# Substitutions in a minibinder against a LicD family protein

The target is a LicD family protein from Sellimonas intestinalis.

Target sequence: MREITELKELQKIELEMLQEIDKICRHYHIRYYLAGGTLLGAVRHQGFIPWDDDIDIAMPREDYEQFIKIMSHKKHPIYKLLAIECTKGYPYTFAKVVDTRTRLVEEIGKDLHQMGVFIDIFPIDGMGNQKEKAMQRLMKIIRLRSRIWEAALKKR

Starting binder sequence: SPKEEFAEFIVQVADKAIESGEEEEFKAFIRSGYLQKVFGLTPEEMEEAIQALENKDPEAFRKVLQ

Structure prediction before any mutation:
């Protein structure tokens, strides 16, 4: 198990995970979307607070359910799915995909500091053809504000 | 506090979503679990936030985030 302490190493591992998730989604025709804050954080990590650079993706509810089914049945040798649908004691309504080769050392204050590098996947209800734009706008606004809030907390 | 300031921001976003006809999109955002990630809401609290939005009760909504 490899301890991850460097931002550039974290980002490399997250990108490799995203590439594999993208491959799975393309193979099974699963739609997903990158959260705007995830891309902004990744591009600007040298000028912003590094721990805000975790990757977040969203899936329409139906695609999310298919992804959970595939990942829970076709075990990936490295990437473990955690989800309320299939993981005992998991507290979140959104899924995590975790790199089992790694351990995050700088994650403080939660039992999750024993967890490897992860990507969060959020299910979005009602993502028909025309509502996607409105949802992406809302997520971007709230995510940017969350990063400001986290920065303010660290200054305290 | 920064948490209280962010909660007020979320209340303002919810109010604007209602005014602009985007209430269903905001409820889907709550059900996604993103606010659970940010505020540590339980599934029960997420449903209370949804109910407050449906009831157009900004004080109930604000209370859930605190």
């Amino acid at each position: 198990m490899r301890e991850i302490t460097e931002l550039k190493e974290l980002q490399k591992i997250e990108l490799e995970m995203l590439q594999e998730i993208d491959k799975i989604c393309r193979h099974y025709h699963i739609r997903y979307y990158l959260a705007g804050g995830t891309l902004l954080g990744a591009v600007r990590h040298q000028g912003f607070i590094p721990w805000d650079d975790d990757i977040d993706i969203a899936m329409p509810r139906e695609d999310y359910e298919q992804f959970i089914k595939i990942m829970s049945h076709k075990k990936h040798p490295i990437y473990k799915l955690l989800a309320i649908e299939c993981t005992k004691g998991y507290p979140y309504t959104f899924a995590k995909v975790v790199d089992t080769r790694t351990r995050l050392v700088e994650e403080i204050g939660k039992d999750l500091h024993q967890m490897g590098v992860f990507i969060d996947i959020f299910p979005i209800d009602g993502m028909g053809n025309q509502k996607e734009k409105a949802m992406q706008r809302l997520m971007k606004i709230i995510r940017l504000r969350s990063r400001i809030w986290e920065a303010a907390l660290k200054k305290r | 506090s920064p948490k209280e300031e962010f909660a007020e921001f979320i209340v303002q976003v919810a109010d604007k979503a209602i005014e602009s006809g985007e209430e269903e999109e905001f409820k889907a955002f709550i059900r996604s679990g993103y606010l659970q990630k940010v505020f540590g809401l339980t599934p029960e609290e997420m449903e209370e936030a949804i109910q407050a939005l449906e009831n157009k009760d900004p004080e109930a909504f604000r209370k859930v985030l605190q």

All structures and outcomes here are computed predictions, with nothing measured in the laboratory.

Step 1. With E24I and A28P, both in binder helix 2, predicted binding is greatly reduced. E24 has no consistent target contact, while A28 rests against target D125. The variant cannot be placed reliably on the target. Proline lacks the backbone NH that a helix needs and may distort this one, though the two substitutions are not tested separately.

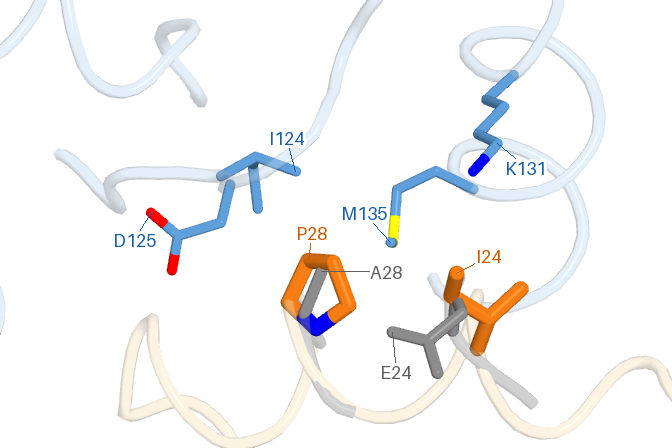
A28P and E24I overlaid on the earlier pose near target I124, D125, K131 and M135, with old side chains gray, new ones orange and target residues blue. Each close-up shows one of several predicted models, with close polar atoms joined by dashes; only those that persist from model to model count as bonds in the text.

Step 2. The F29N and Y34L variant is predicted to bind far worse. F29, in helix 2, lies against target M135, M139 and I142, and Y34, in helix 3, against target F122 and I142. With both rings gone, no dependable pose emerges. Polar asparagine probably suits this greasy surface badly, but leucine may share the blame.

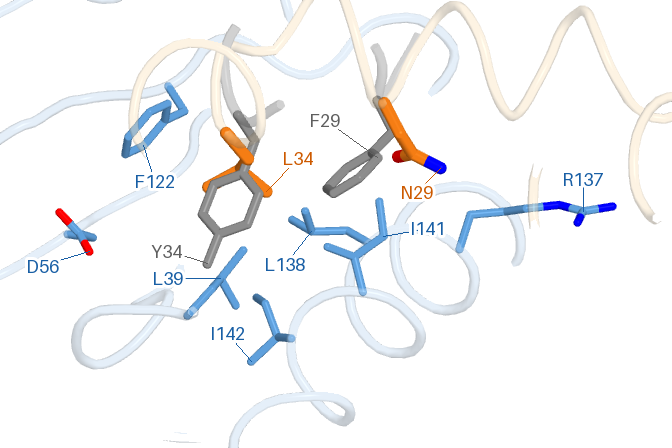
F29N and Y34L with target D56, F122, L138 and I142.

Step 3. Predicted affinity falls with P2S and Y34Q. P2, in helix 1, touches target W149 and L153 and makes a backbone hydrogen bond to W149; serine meets target P50 and W51 instead. Q34 keeps target F122 and hydrogen-bonds to the backbone of target L40, but leaves I142. The binder shifts, and its M46 loses target T93. The new contacts apparently do not repay the lost ones.

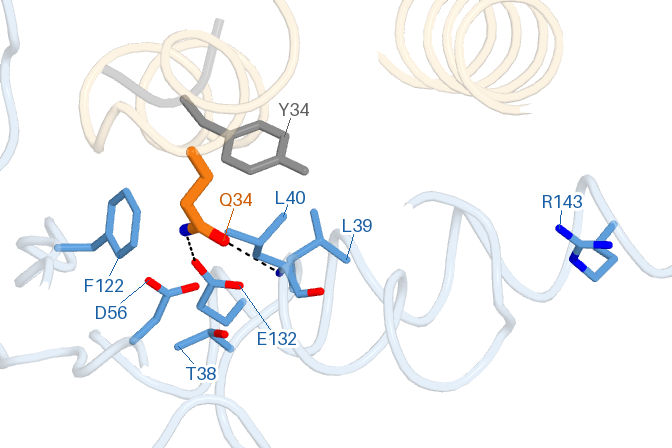
Y34Q with target L40, D56 and F122.

Step 4. F26Y, in helix 2, is computed to be unfavorable. Phenylalanine sits against target L138, whereas the tyrosine variant has no well-defined pose. The only addition is a hydroxyl group, which may be crowded or lack a hydrogen-bond partner in these nonpolar surroundings.

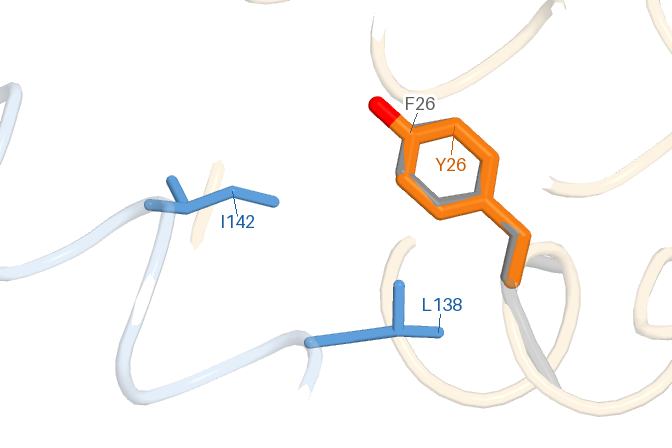
F26Y overlaid on the earlier pose beside target L138 and I142.

Step 5. V13I, in helix 1, scores below the working design, still the starting sequence. Valine grazes target L138, I141 and I142. Isoleucine is modelled against target I148 instead, and binder K37 loses its contact with target F122. Even one extra carbon may disturb how the helix sits.

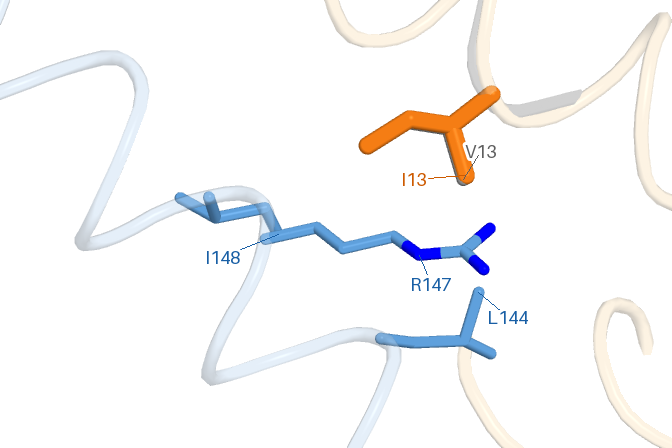
V13I with target L144, R147 and I148, the old binder overlaid on the new pose.

Step 6. F6L leaves predicted binding essentially unchanged. In helix 1, F6 lies along target R145, S146 and W149, while leucine meets target A151 and A152. A smaller nonpolar side chain thus seems tolerated, though the contacts do not explain why such different partners serve equally well. The working design keeps F6.

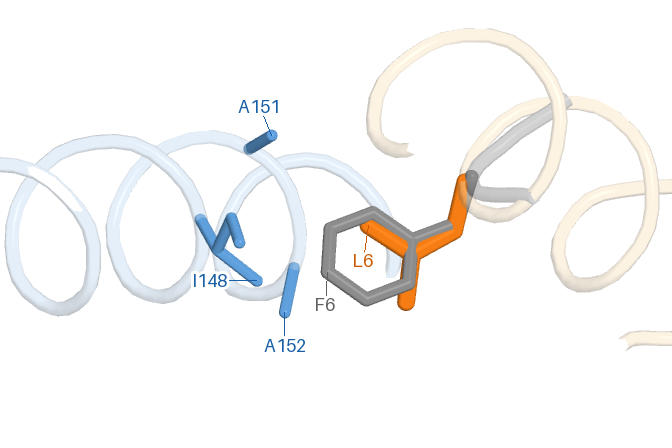
F6L with target I148, A151 and A152, the old binder overlaid on the new pose.

Step 7. Together, E5K and Q36G reduce predicted binding. E5, in helix 1, brushes target R145. Q36, in helix 3, hydrogen-bonds to a target loop at P91 and T93 and leans on Y92. The variant's placement is uncertain. Lysine brings positive charge near an arginine, and glycine removes a side chain and loosens a helix, so either could be responsible.

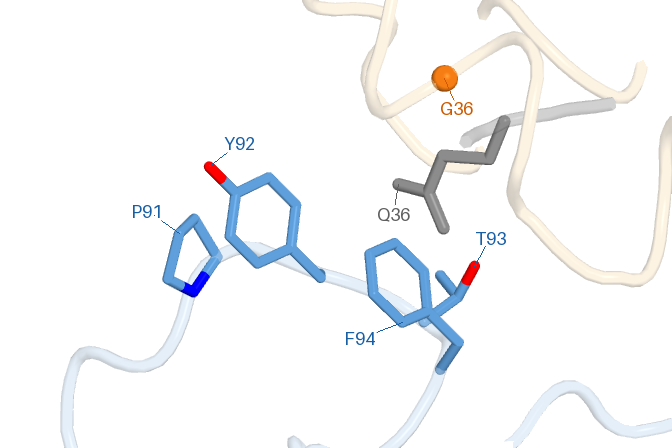
Q36G with target P91, Y92, T93 and F94.

Step 8. The F26T variant is predicted to bind worse. Threonine gives up the ring's contact with target L138 and only skims L144. Binder F9 and F29 find additional partners, but K37 loses target F122. Taken with step 4, this suggests that position 26 prefers a large, wholly nonpolar side chain.

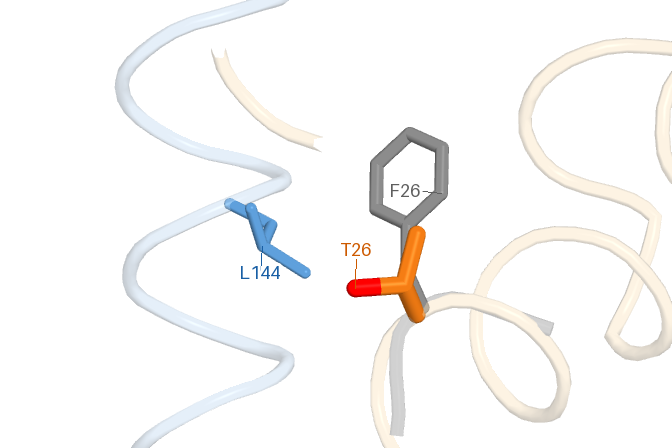
F26T with target L144, the old binder overlaid on the new pose.

Step 9. P43L, in helix 4, raises predicted affinity. Proline makes glancing contact with target T93 alone; leucine also reaches target I84 and P91, still lightly. Binder K37 gains packing against target D120 as well. The longer side chain plausibly covers more nonpolar surface at this edge of the site. P43L enters the working design.

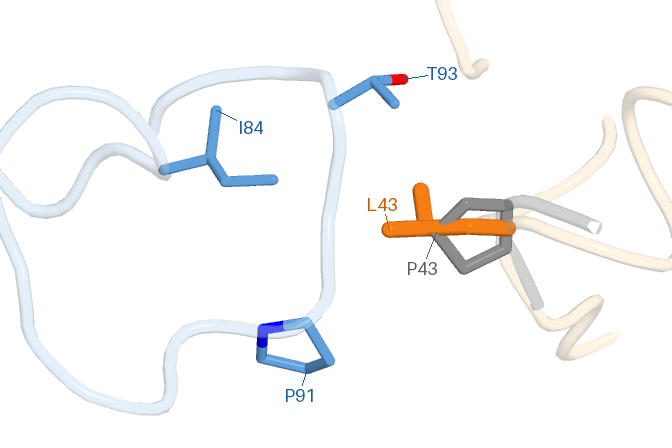
P43L with target I84, P91 and T93.

Step 10. F6Y with E25W scores below the new working design. Position 6 trades target I142, R145, S146 and W149 for A152. Position 25, in helix 2, moves from target K131 and A134 to K140 and L144. As the binder shifts, its F9 loses target I141 and I142. Added bulk at either position may push the helices off their original seat.

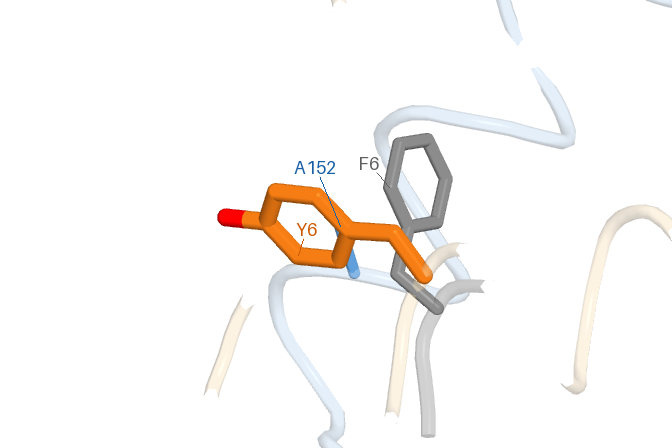
F6Y with target A152, the old binder overlaid on the new pose.

Step 11. Predicted affinity falls sharply with S32L and L43Y. S32, in helix 2, lightly touches target T93, F94, F122, P123 and I124, while L43 skirts target I84, P91 and T93. No trustworthy pose is found for the variant. Serine's many neighbors suggest a space too tight for leucine, although tyrosine could also crowd the target loop.

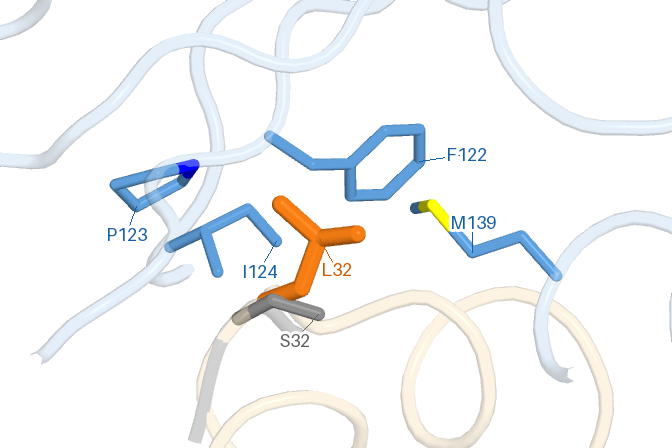
S32L overlaid on the earlier pose near target F122, P123, I124 and M139.

Step 12. Y34W is computed to be unfavorable. Tyrosine contacts target F122, I142 and R143; tryptophan keeps F122 but otherwise meets A35, I141 and R145. The binder moves, and its K3 and F6 both lose target W149. Among its present neighbors, the larger ring seems to fit only at the expense of helix 1.

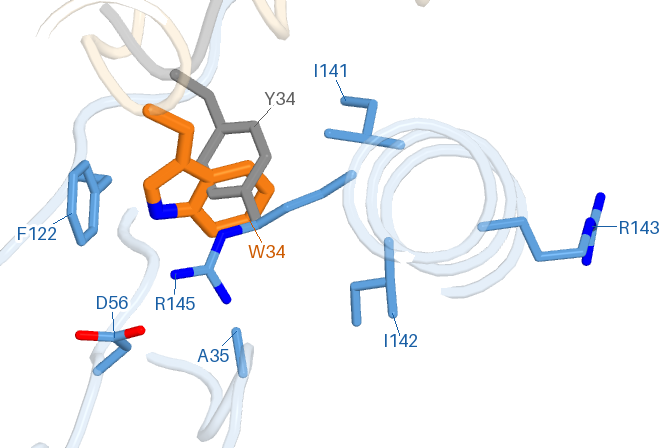
Y34W with target A35, F122, I141, I142, R143 and R145.

Step 13. With G33L and Q36F, the binder is predicted to bind much worse. G33, in the loop before helix 3, lies just within reach of target T93, F94 and F122, and Q36 hydrogen-bonds to target P91 and T93. The variant has no reliable placement. Leucine may strain a turn suited to glycine, and phenylalanine cannot make side-chain hydrogen bonds; their separate effects are unknown.

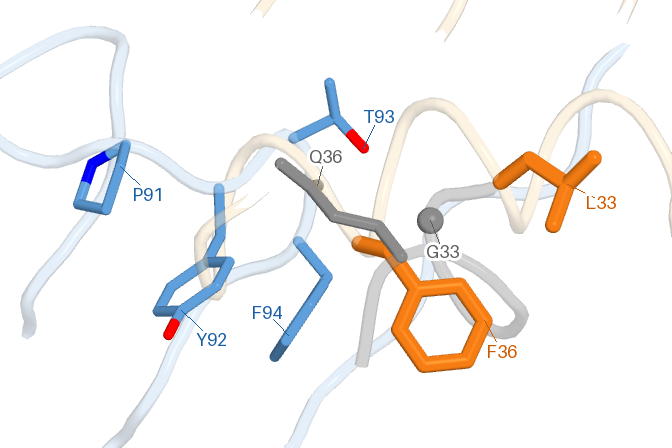
G33L and Q36F overlaid on the earlier pose near target P91, Y92, T93 and F94.

Step 14. Predicted binding is reduced by E22N, in helix 2. Glutamate forms a salt bridge with target R137, whereas the shorter, neutral asparagine finds no lasting partner. Binder F6 also loses target W149, and E25 loses target A134. The charge pair probably helps hold the helices in register.

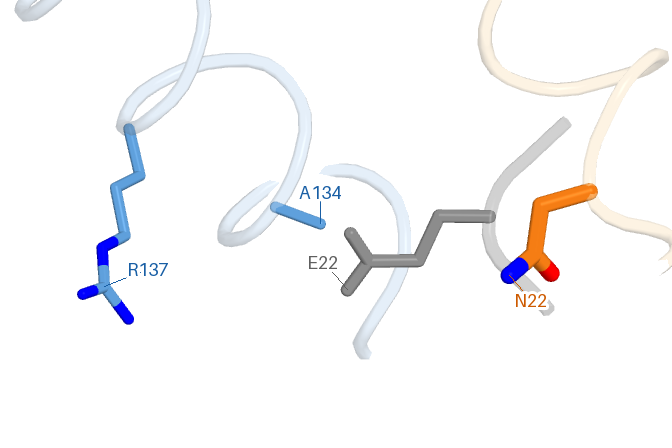
E22N with target A134 and R137.

Step 15. Combining F29L with Y34W greatly improves predicted binding. L29 retains the phenylalanine's contacts with target M135, L138 and M139 but releases I142. W34 keeps tyrosine's target partners F122 and R143, exchanges I142 for D56 and M139, and hydrogen-bonds to the M139 backbone. Binder S32 gains a backbone hydrogen bond to target T93, although Q36 loses one of its bonds there. Since Y34W alone scores lower in step 12, the smaller leucine plausibly makes room for tryptophan, but F29L is never tested alone. Both join the working design.

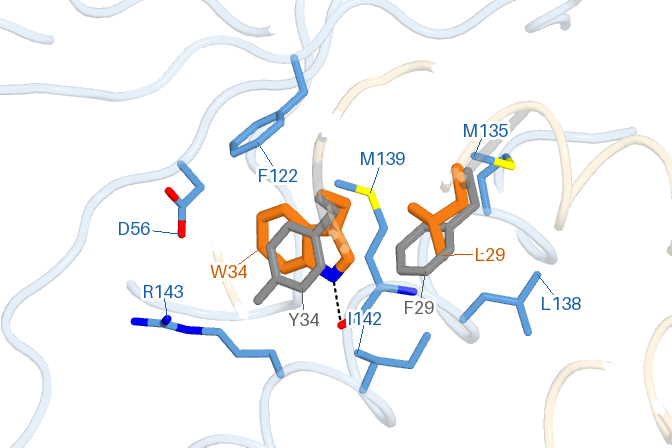
F29L and Y34W with target D56, F122, M135, L138, M139, I142 and R143.

Step 16. E25D with L53T scores far below this working design. E25 lies against target K131, A134 and M135; aspartate instead forms a salt bridge with target R137 and touches K140. Position 53, in helix 4, has no regular target contact before or after. The binder slides, bringing its K16 near the like-charged target R147 and taking its K3 off target W149.

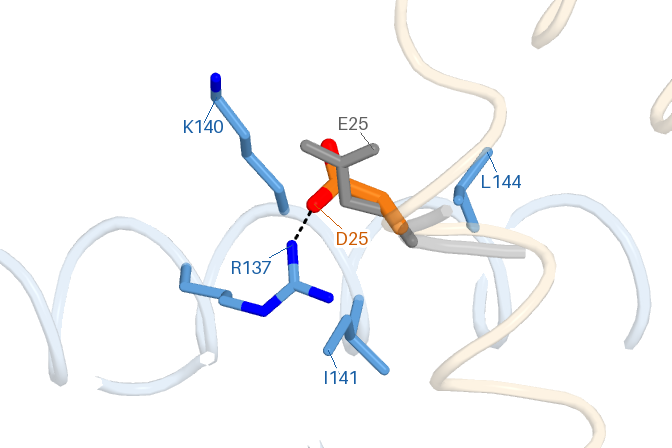
E25D with target R137, K140, I141 and L144, the old binder overlaid on the new pose.

Step 17. E25D alone also lowers predicted affinity steeply, so the previous loss does not require L53T. Aspartate again pairs with target R137 and touches K140, while binder P2 loses target A152, and K3 and F6 lose target W149. The charge is the same, which suggests that glutamate's length and shape matter for reaching target K131, A134 and M135. A new salt bridge need not be a net gain.

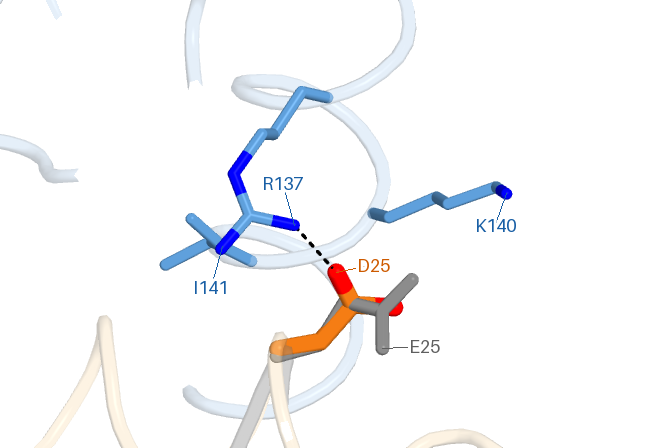
E25D with target R137, K140 and I141, the old binder overlaid on the new pose.

The best design overall is that of step 15, carrying F29L, Y34W and P43L. It is predicted to bind far better than the starting design, with a confidently modelled interface.

Final binder sequence: SPKEEFAEFIVQVADKAIESGEEEEFKALIRSGWLQKVFGLTLEEMEEAIQALENKDPEAFRKVLQ

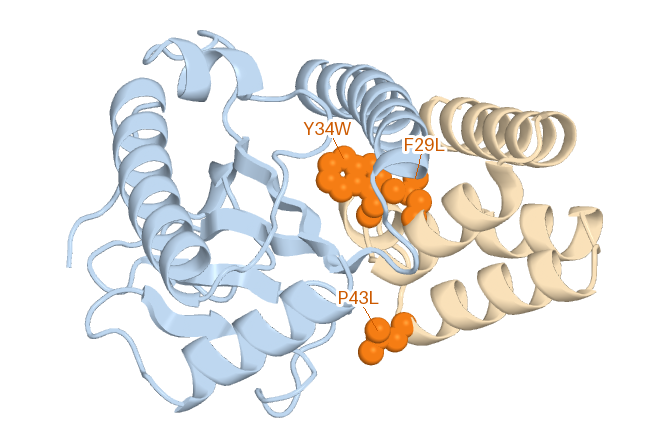
The final complex, with the target pale blue, the binder pale orange and the side chains that differ from the start as orange spheres.

The predictions favor a nonpolar center laid along the target helix from M135 to W149. Binder F6 and F9 cover the stretch from target I141 to W149, with leucine tolerated at 6. Valine is preferred to isoleucine at 13, and phenylalanine to tyrosine or threonine at 26. Tryptophan at 34, against target F122 and M139, is favored in company with leucine at 29. Leucine at 43 reaches target I84 and P91.

Around this center, the predictions favor glutamate at 22 to pair with target R137, and at 25 to lie along target K131, A134 and M135. In the final model, binder K37 forms salt bridges with target D54, D56 and D120, though no substitution tests it. Small residues at 32 and 33 and glutamine at 36 hydrogen-bond to the target loop around T93; the case for keeping them rests on paired substitutions.

The predictions argue against shortening either of those glutamates, or placing tryptophan at 34 while F29 remains. Less certainly, they discourage proline at 28, polar side chains at 29 and bulk at 32 or 33.